# Shaping a nanobody against a DUF937 domain-containing protein

Our target is a DUF937 domain-containing protein from Saprospirales, or possibly one domain of it.

Here is its sequence: MDNIFNLIQQQLTPDVIATLSKQIRSDEATTATAAQGAISAIVGALSKESANPAKASSLLGALDRDHDGSILNDVVGLLSGSSSAANSRSNNGLGILEHLLGGNTNNIVAMLSQGTGLDFLKSGKLLQLLAPIVMGSLGKAKTQNVVNQNNVFDFLSGSVKQAAGERKELSMIEKILDSDGDGSVMDDVAGMGMKFLGGLLRR

And here is our starting nanobody: QLQLVESGGGLVQAGGSLRLSCTASGSFNIMGWFRQGPGKEREFVAYINVPRGYTYYADSVKGRFTISRDNAKNTLYLQMNSLKSEDTAVYYCAAFGKNSIVDPVWGKGTRVTVSS

Predicted structure:
Amino acid sequence: MDNIFNLIQQQLTPDVIATLSKQIRSDEATTATAAQGAISAIVGALSKESANPAKASSLLGALDRDHDGSILNDVVGLLSGSSSAANSRSNNGLGILEHLLGGNTNNIVAMLSQGTGLDFLKSGKLLQLLAPIVMGSLGKAKTQNVVNQNNVFDFLSGSVKQAAGERKELSMIEKILDSDGDGSVMDDVAGMGMKFLGGLLRR
Amino acid sequence: QLQLVESGGGLVQAGGSLRLSCTASGSFNIMGWFRQGPGKEREFVAYINVPRGYTYYADSVKGRFTISRDNAKNTLYLQMNSLKSEDTAVYYCAAFGKNSIVDPVWGKGTRVTVSS
């Protein structure tokens, strides 16, 4: 019933946002906005991944092996490096992003950077930090029998569709992911202007 | 193999101008400049999307600095105008490969000193 964005938001407590802000050296308002864009990118990539039945099966296997949701027991400790999970396979944000984004990685990070005003390095770091949290949230949903082999695509794509009105970046993310690393998609990103995620900052 | 060599640093009076260069070998999608002032952490200055030429700047340098690239020479430039004492730093060229979003290749750095 709940979409994946709602499950992930449960993990974005004020303490988690403050920890992310410290790790990327940005103010909390900008960090919170950028976190939403990063989550949209990762969920969008998961939704695209799950559309292929073989890739969906591989995703569920990876969740069972590496992302059972236990990483969520101490997200602050995870992000600050004080948790034992900080060095585990489940906290492999760069590996997760390389798998999900592939040759689209730089274009996604550039879109996030432009949309938030964070620099490219901070935007990449935020994606890296959030990827295990997103995977852990999906893995928890699988452990709780919300997600399975038969519904993972419908769950993820339904979540994206339900959020599309509020998360306007999702359509651009899909366009970038469908471009297979073609740089010309960045003409469309440039047309969105600077800080185009600024609506999220106007809470 | 991606290698980066910066040049163009030096001593300049406040209000002056300086042009930094960075010659790269290899291929990359994003190039940028970072700087590290005395006792400070390395901070972002500007980056350019190499395939399409779109540029992004830190607020502290916007309007004063211009990043550009000569694709034929595989060279990145930073034109720094209206320099201020707070611009004093070692300036580093950085290049981000296809999947290198958090660990760019760094140049050795070139020192810029702005005297009042």

The site is mostly helical. It offers hydrophobic side chains such as Val109, Phe120 and Leu121, polar ones such as Asn106, Ser113 and Gln114, and a separate stretch around Asp187. Numbering runs sequentially along each chain and follows no antibody scheme.

Nothing here is measured in a laboratory: the structures are computed, and every effect is judged from the predicted interface. We compare each candidate with the reference, meaning the best design so far.

## p.Asn49Thr + p.Tyr56Lys + p.Ile101Pro

Together, these mutations are predicted to improve binding. Binder position 49 goes from marginal contact to nothing steady. At 56, tyrosine hydrogen-bonds to target Gln114, whereas lysine reaches the target backbone at Ser113 and Thr116. At 101, proline keeps target Thr105 and Val109, gives up Leu94, Leu97 and Gly124, and adds Phe120. We cannot divide the credit from this candidate alone, and all three mutations enter the reference.

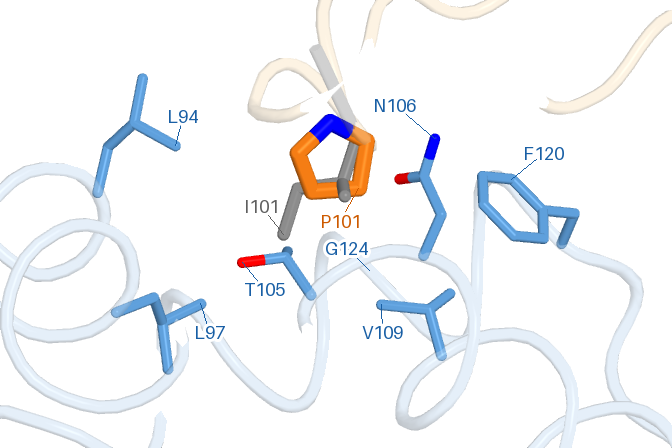
Here p.Ile101Pro appears near target Thr105, Val109 and Phe120, with the old side chain gray, the new one orange and target residues blue. Dashes in these pictures mark polar contacts in a single prediction; only those that persist from model to model count as bonds in the text.

## p.Tyr54Ser

With serine at 54, the candidate is predicted to bind worse. The binder's tyrosine lies against target Met186, Asp187 and Ala190 and hydrogen-bonds to Asp187. Serine only grazes target Gln114 and Ala190. It also has a hydroxyl, but probably lacks the necessary reach and surface, so we keep tyrosine.

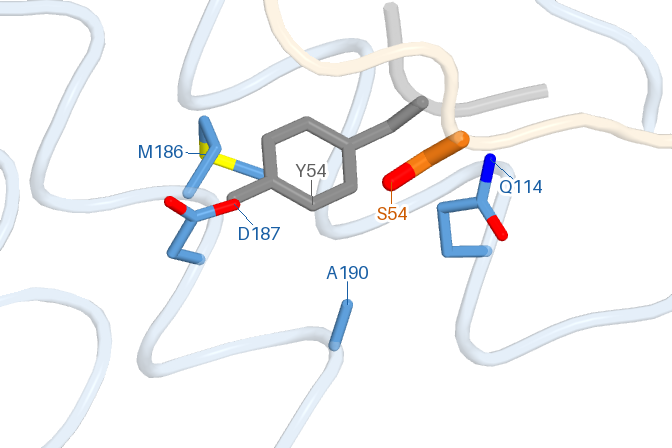
We see p.Tyr54Ser with target Gln114, Met186, Asp187 and Ala190.

## p.Thr55His

Histidine at 55 is predicted to diminish binding. Either side chain merely brushes target Gln114, but elsewhere binder Tyr54 loses its hydrogen bond to target Asp187, and binder Val102 leaves target Leu94. The larger residue may be disturbing its neighbours. Threonine stays.

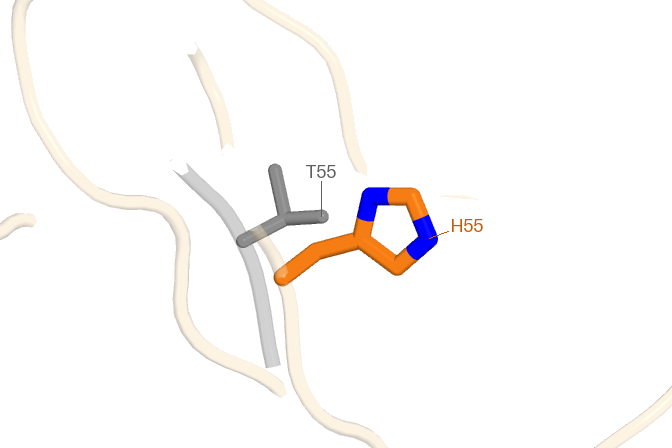
This view shows p.Thr55His, with no target residue near enough to draw.

## p.Tyr47Leu

This candidate is expected to be a much weaker binder. In the reference, binder Tyr47 hydrogen-bonds to target Ser113 and Gln114 and rests against Phe120. Leucine has neither the hydroxyl nor the aromatic ring, a plausible reason for the loss, although its complex is too uncertain for us to read new contacts. We retain Tyr47.

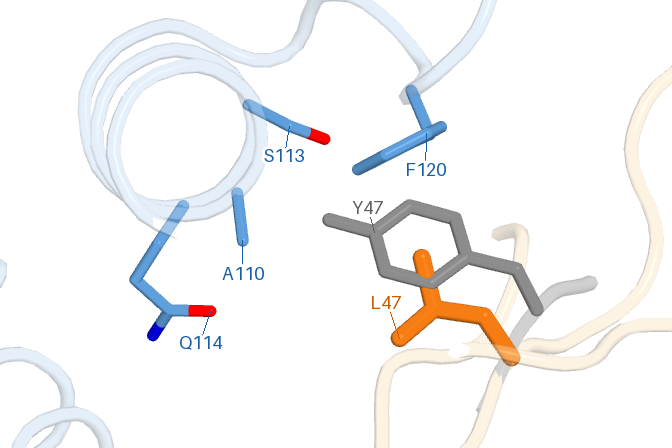
Target Ala110, Ser113, Gln114 and Phe120 surround p.Tyr47Leu.

## p.Pro101Ile

Restoring isoleucine at 101 is predicted to impair binding greatly. It still meets target Thr105 and Val109 but misses Phe120, and binder Val102 loses target Lys125. Some new packing elsewhere does not compensate. Proline's constrained backbone may hold this loop in a shape that suits the hydrophobic patch. We now have separate evidence for Pro101, and we keep it.

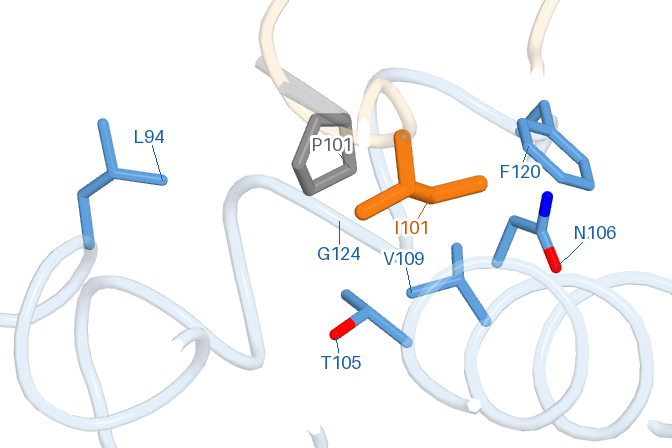
The reversal p.Pro101Ile is drawn with target Thr105, Val109 and Phe120.

## p.Ile30Leu

Leucine at 30 makes a poorer predicted binder. Both isomers touch target Phe120. Farther away, binder Pro104 gains target Leu121 while binder Val102 loses target Leu94. These contacts do not clearly explain the result, and the reference is unchanged.

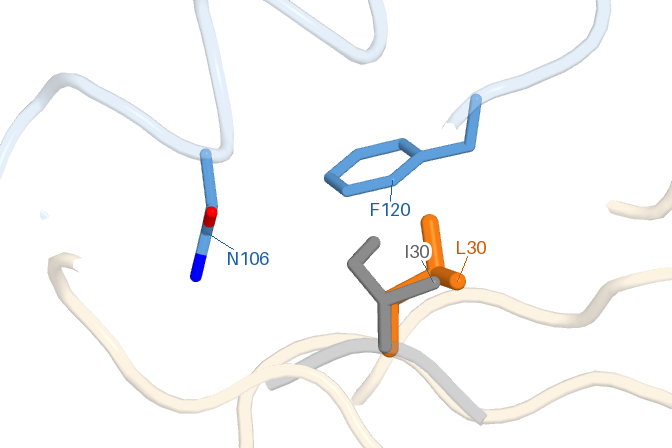
Here is p.Ile30Leu beside target Asn106 and Phe120.

## p.Asn99Trp

Putting tryptophan at 99 is predicted to impair binding. The binder's asparagine skims target Gly102, Gly103 and Thr105, and tryptophan settles against Gly103. However, binder Tyr54 loses its hold on target Asp187, and binder Pro101 leaves target Phe120. The bulky ring seems to buy its contact at the expense of better ones, so Asn99 remains.

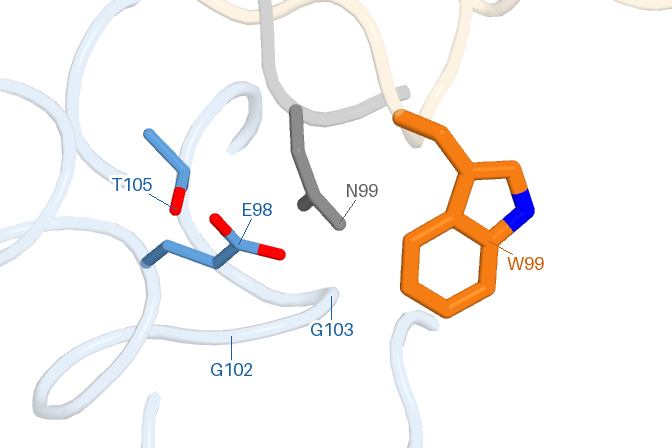
The mutation p.Asn99Trp is shown with target Glu98, Gly102, Gly103 and Thr105.

## p.Ile30Leu + p.Arg52Leu + p.Tyr54Lys

This combination is predicted to bind far worse. In the reference, binder Ile30 meets target Phe120, binder Arg52 meets target Ser184, and binder Tyr54 covers the patch around target Asp187. You might expect lysine to pair with that aspartate, but no reliable arrangement emerges to inspect. The earlier losses at 30 and 54 make both positions suspects, without settling the blame. We carry none of these forward.

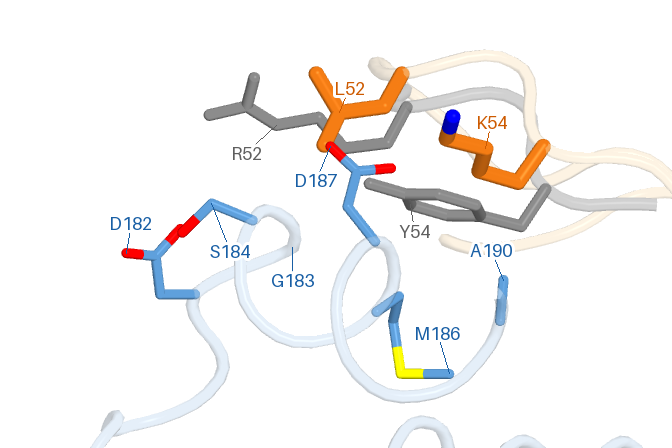
Both p.Arg52Leu and p.Tyr54Lys appear with target Ser184, Met186, Asp187 and Ala190.

## p.Arg52Gly

Glycine at 52 is predicted to boost binding. Arginine's contact with target Ser184 disappears, and glycine makes no lasting contact of its own. Next door, though, binder Pro51 now nestles against target Gly183. Removing a long side chain, or freeing the backbone, may let the loop sit more comfortably. Although binder Val102 loses target Leu94, this candidate becomes the reference.

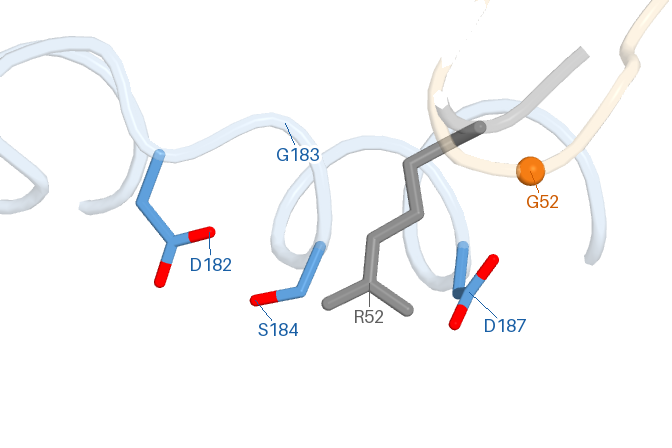
We see p.Arg52Gly alongside target Asp182, Gly183, Ser184 and Asp187.

## p.Pro51Ser

With serine at 51, we expect a weaker binder. Serine touches target Gly183 just as proline does, so the contacts offer no explanation. Perhaps proline's rigidity helps beside a flexible glycine. We keep Pro51.

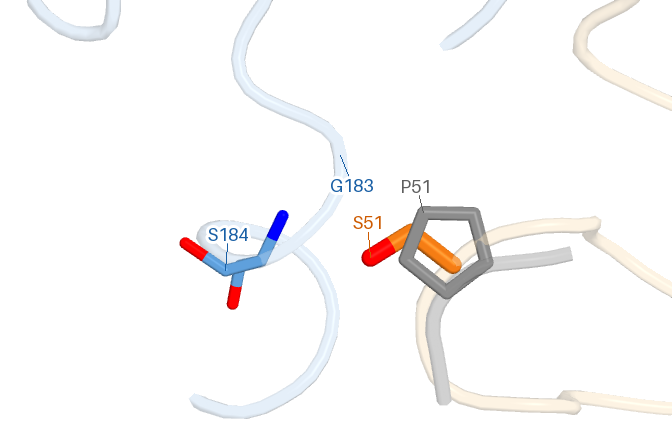
Target Gly183 and Ser184 are drawn next to p.Pro51Ser.

## p.Pro51Ala + p.Lys56Tyr + p.Gly97Pro

These mutations together are predicted to diminish binding sharply. Alanine at 51 loses target Gly183. Tyrosine at 56 exchanges lysine's hydrogen bonds to the target backbone at Ser113, Thr116 and Leu118 for contacts with Ala110 and Gln114. Proline at 97 loses glycine's backbone hydrogen bond to target Asn106.

The whole nanobody also shifts, separating its Ile30 from target Phe120 and breaking the bond from its Tyr47 to target Ser113. With so much moving, we cannot single out a cause. The reference stands.

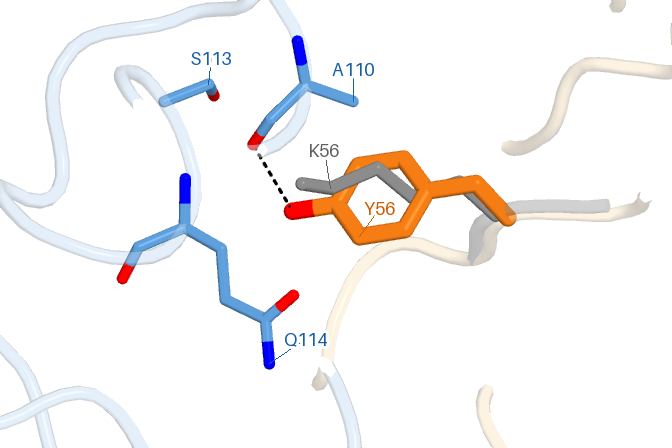
Here p.Lys56Tyr appears with target Ala110, Ser113 and Gln114, the old binder overlaid on the new pose.

## p.Phe96Asp

Aspartate at 96 gives a far poorer predicted binder. The binder's phenylalanine lies against target Phe120 and Leu121, whereas aspartate hardly reaches Phe120. Placing a charge beside these hydrophobic side chains probably costs hydration without supplying a partner in return. We set this mutation aside.

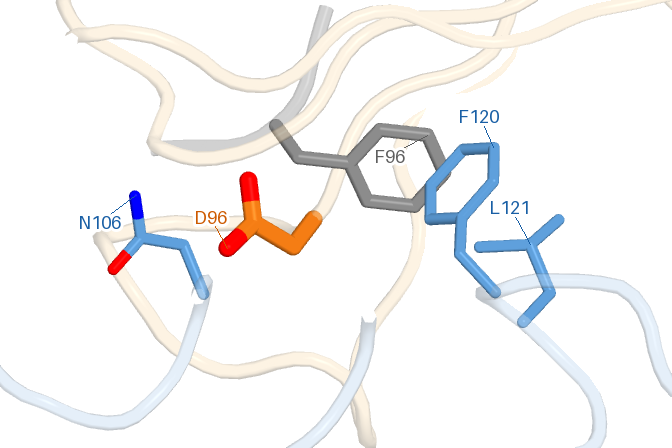
This close-up shows p.Phe96Asp with target Asn106, Phe120 and Leu121.

## p.Val102Thr

Threonine at 102 leaves predicted binding essentially unchanged. It is shaped much like valine, and both contact target Gly124 and Lys125. This spot apparently tolerates a hydroxyl without rewarding it, so the reference keeps valine.

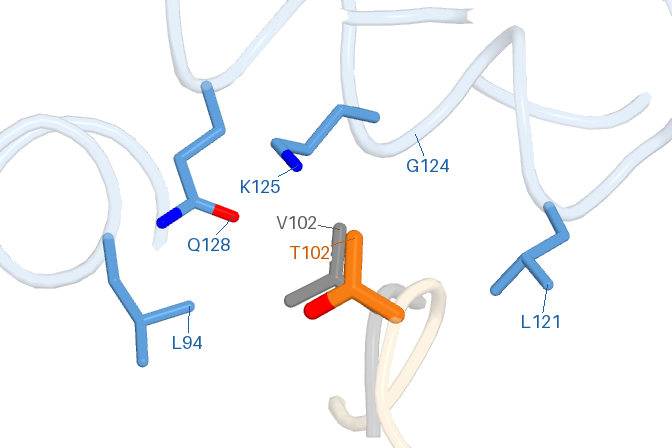
We see p.Val102Thr near target Leu94, Gly124, Lys125 and Gln128.

## p.Phe96Val

With valine at 96, the candidate is predicted to bind better. Valine keeps target Phe120 and releases Leu121. Around it, binder Phe34 gains target Asp119 and Phe120, and binder Ile30 gains target Val109. In exchange, binder Gly97 loses its hydrogen bond to target Asn106, and binder Pro101 leaves target Val109 and Phe120.

Aspartate gives binder Phe34 those same new contacts, so making room seems insufficient on its own. The likely advantage is being smaller while staying hydrophobic. Val96 joins the reference.

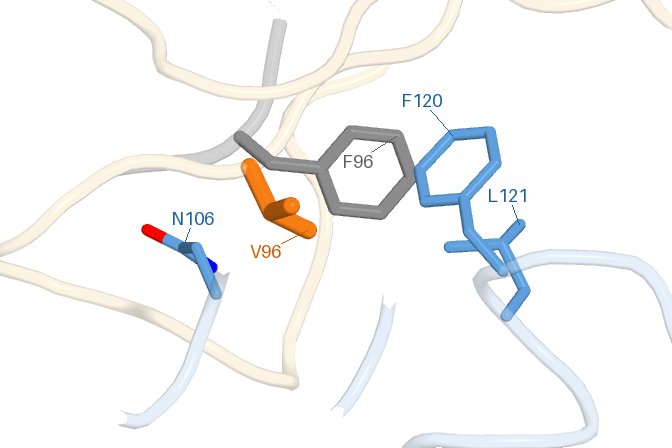
Target Asn106, Phe120 and Leu121 frame p.Phe96Val.

## p.Lys56Tyr

On its own, the return to tyrosine at 56 is predicted to impair binding. The ring leans on target Gln114 but gives up lysine's hydrogen bonds to the target backbone at Ser113, Thr116 and Leu118. Binder Tyr54 also switches its hydrogen bond from target Asp187 to Gln114, while binder Tyr47 loses its own bond to that glutamine. Lysine's flexible, positively charged tip probably suits the backbone carbonyls better, and we keep it.

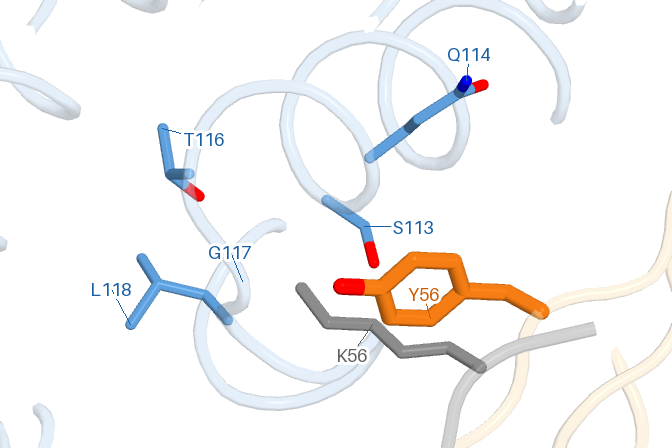
The mutation p.Lys56Tyr is drawn with target Ser113, Gln114, Thr116 and Leu118.

## What this target wants from a binder

Our best design carries p.Asn49Thr + p.Arg52Gly + p.Tyr56Lys + p.Phe96Val + p.Ile101Pro. It is predicted to bind far better than the starting nanobody, and its interface is modelled with confidence.

Here is its sequence: QLQLVESGGGLVQAGGSLRLSCTASGSFNIMGWFRQGPGKEREFVAYITVPGGYTKYADSVKGRFTISRDNAKNTLYLQMNSLKSEDTAVYYCAAVGKNSPVDPVWGKGTRVTVSS

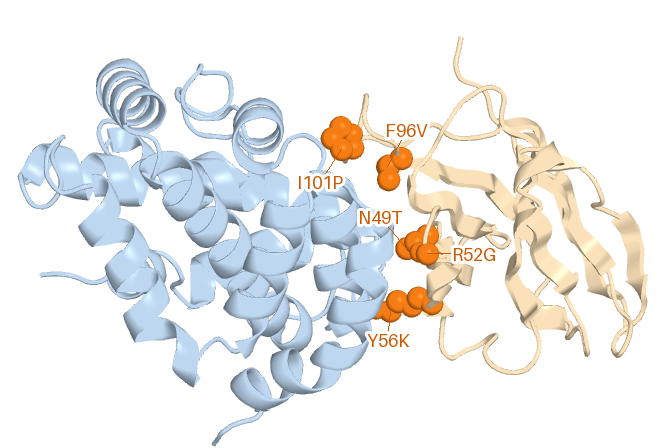
The whole final complex shows the target in pale blue and the binder in pale orange, with side chains that differ from the start as orange spheres.

The predictions favor a hydrophobic cover over target Phe120 and Leu121, supplied here by binder Ile30, Phe34, Tyr47, Val96, Pro104 and Trp106. Fit appears to matter more than bulk: valine is preferred to phenylalanine at binder position 96, and isoleucine to leucine at 30.

Around that patch, they favor polar groups with reach. Binder Tyr47 serves target Ser113 and Gln114, binder Tyr54 serves target Asp187, and binder Lys56 meets the target backbone where a helix gives way to a loop. In the binder's own loops, they favor proline at 51 and 101 and glycine at 52, while position 102 accepts valine or threonine. Binder Thr49 is never tested alone, so its contribution remains open.

As for what to avoid in the binder, the predictions argue against a negative charge at 96, bulky rings at 55, 56 or 99, and giving up Pro101 or either of the tyrosines at 47 and 54.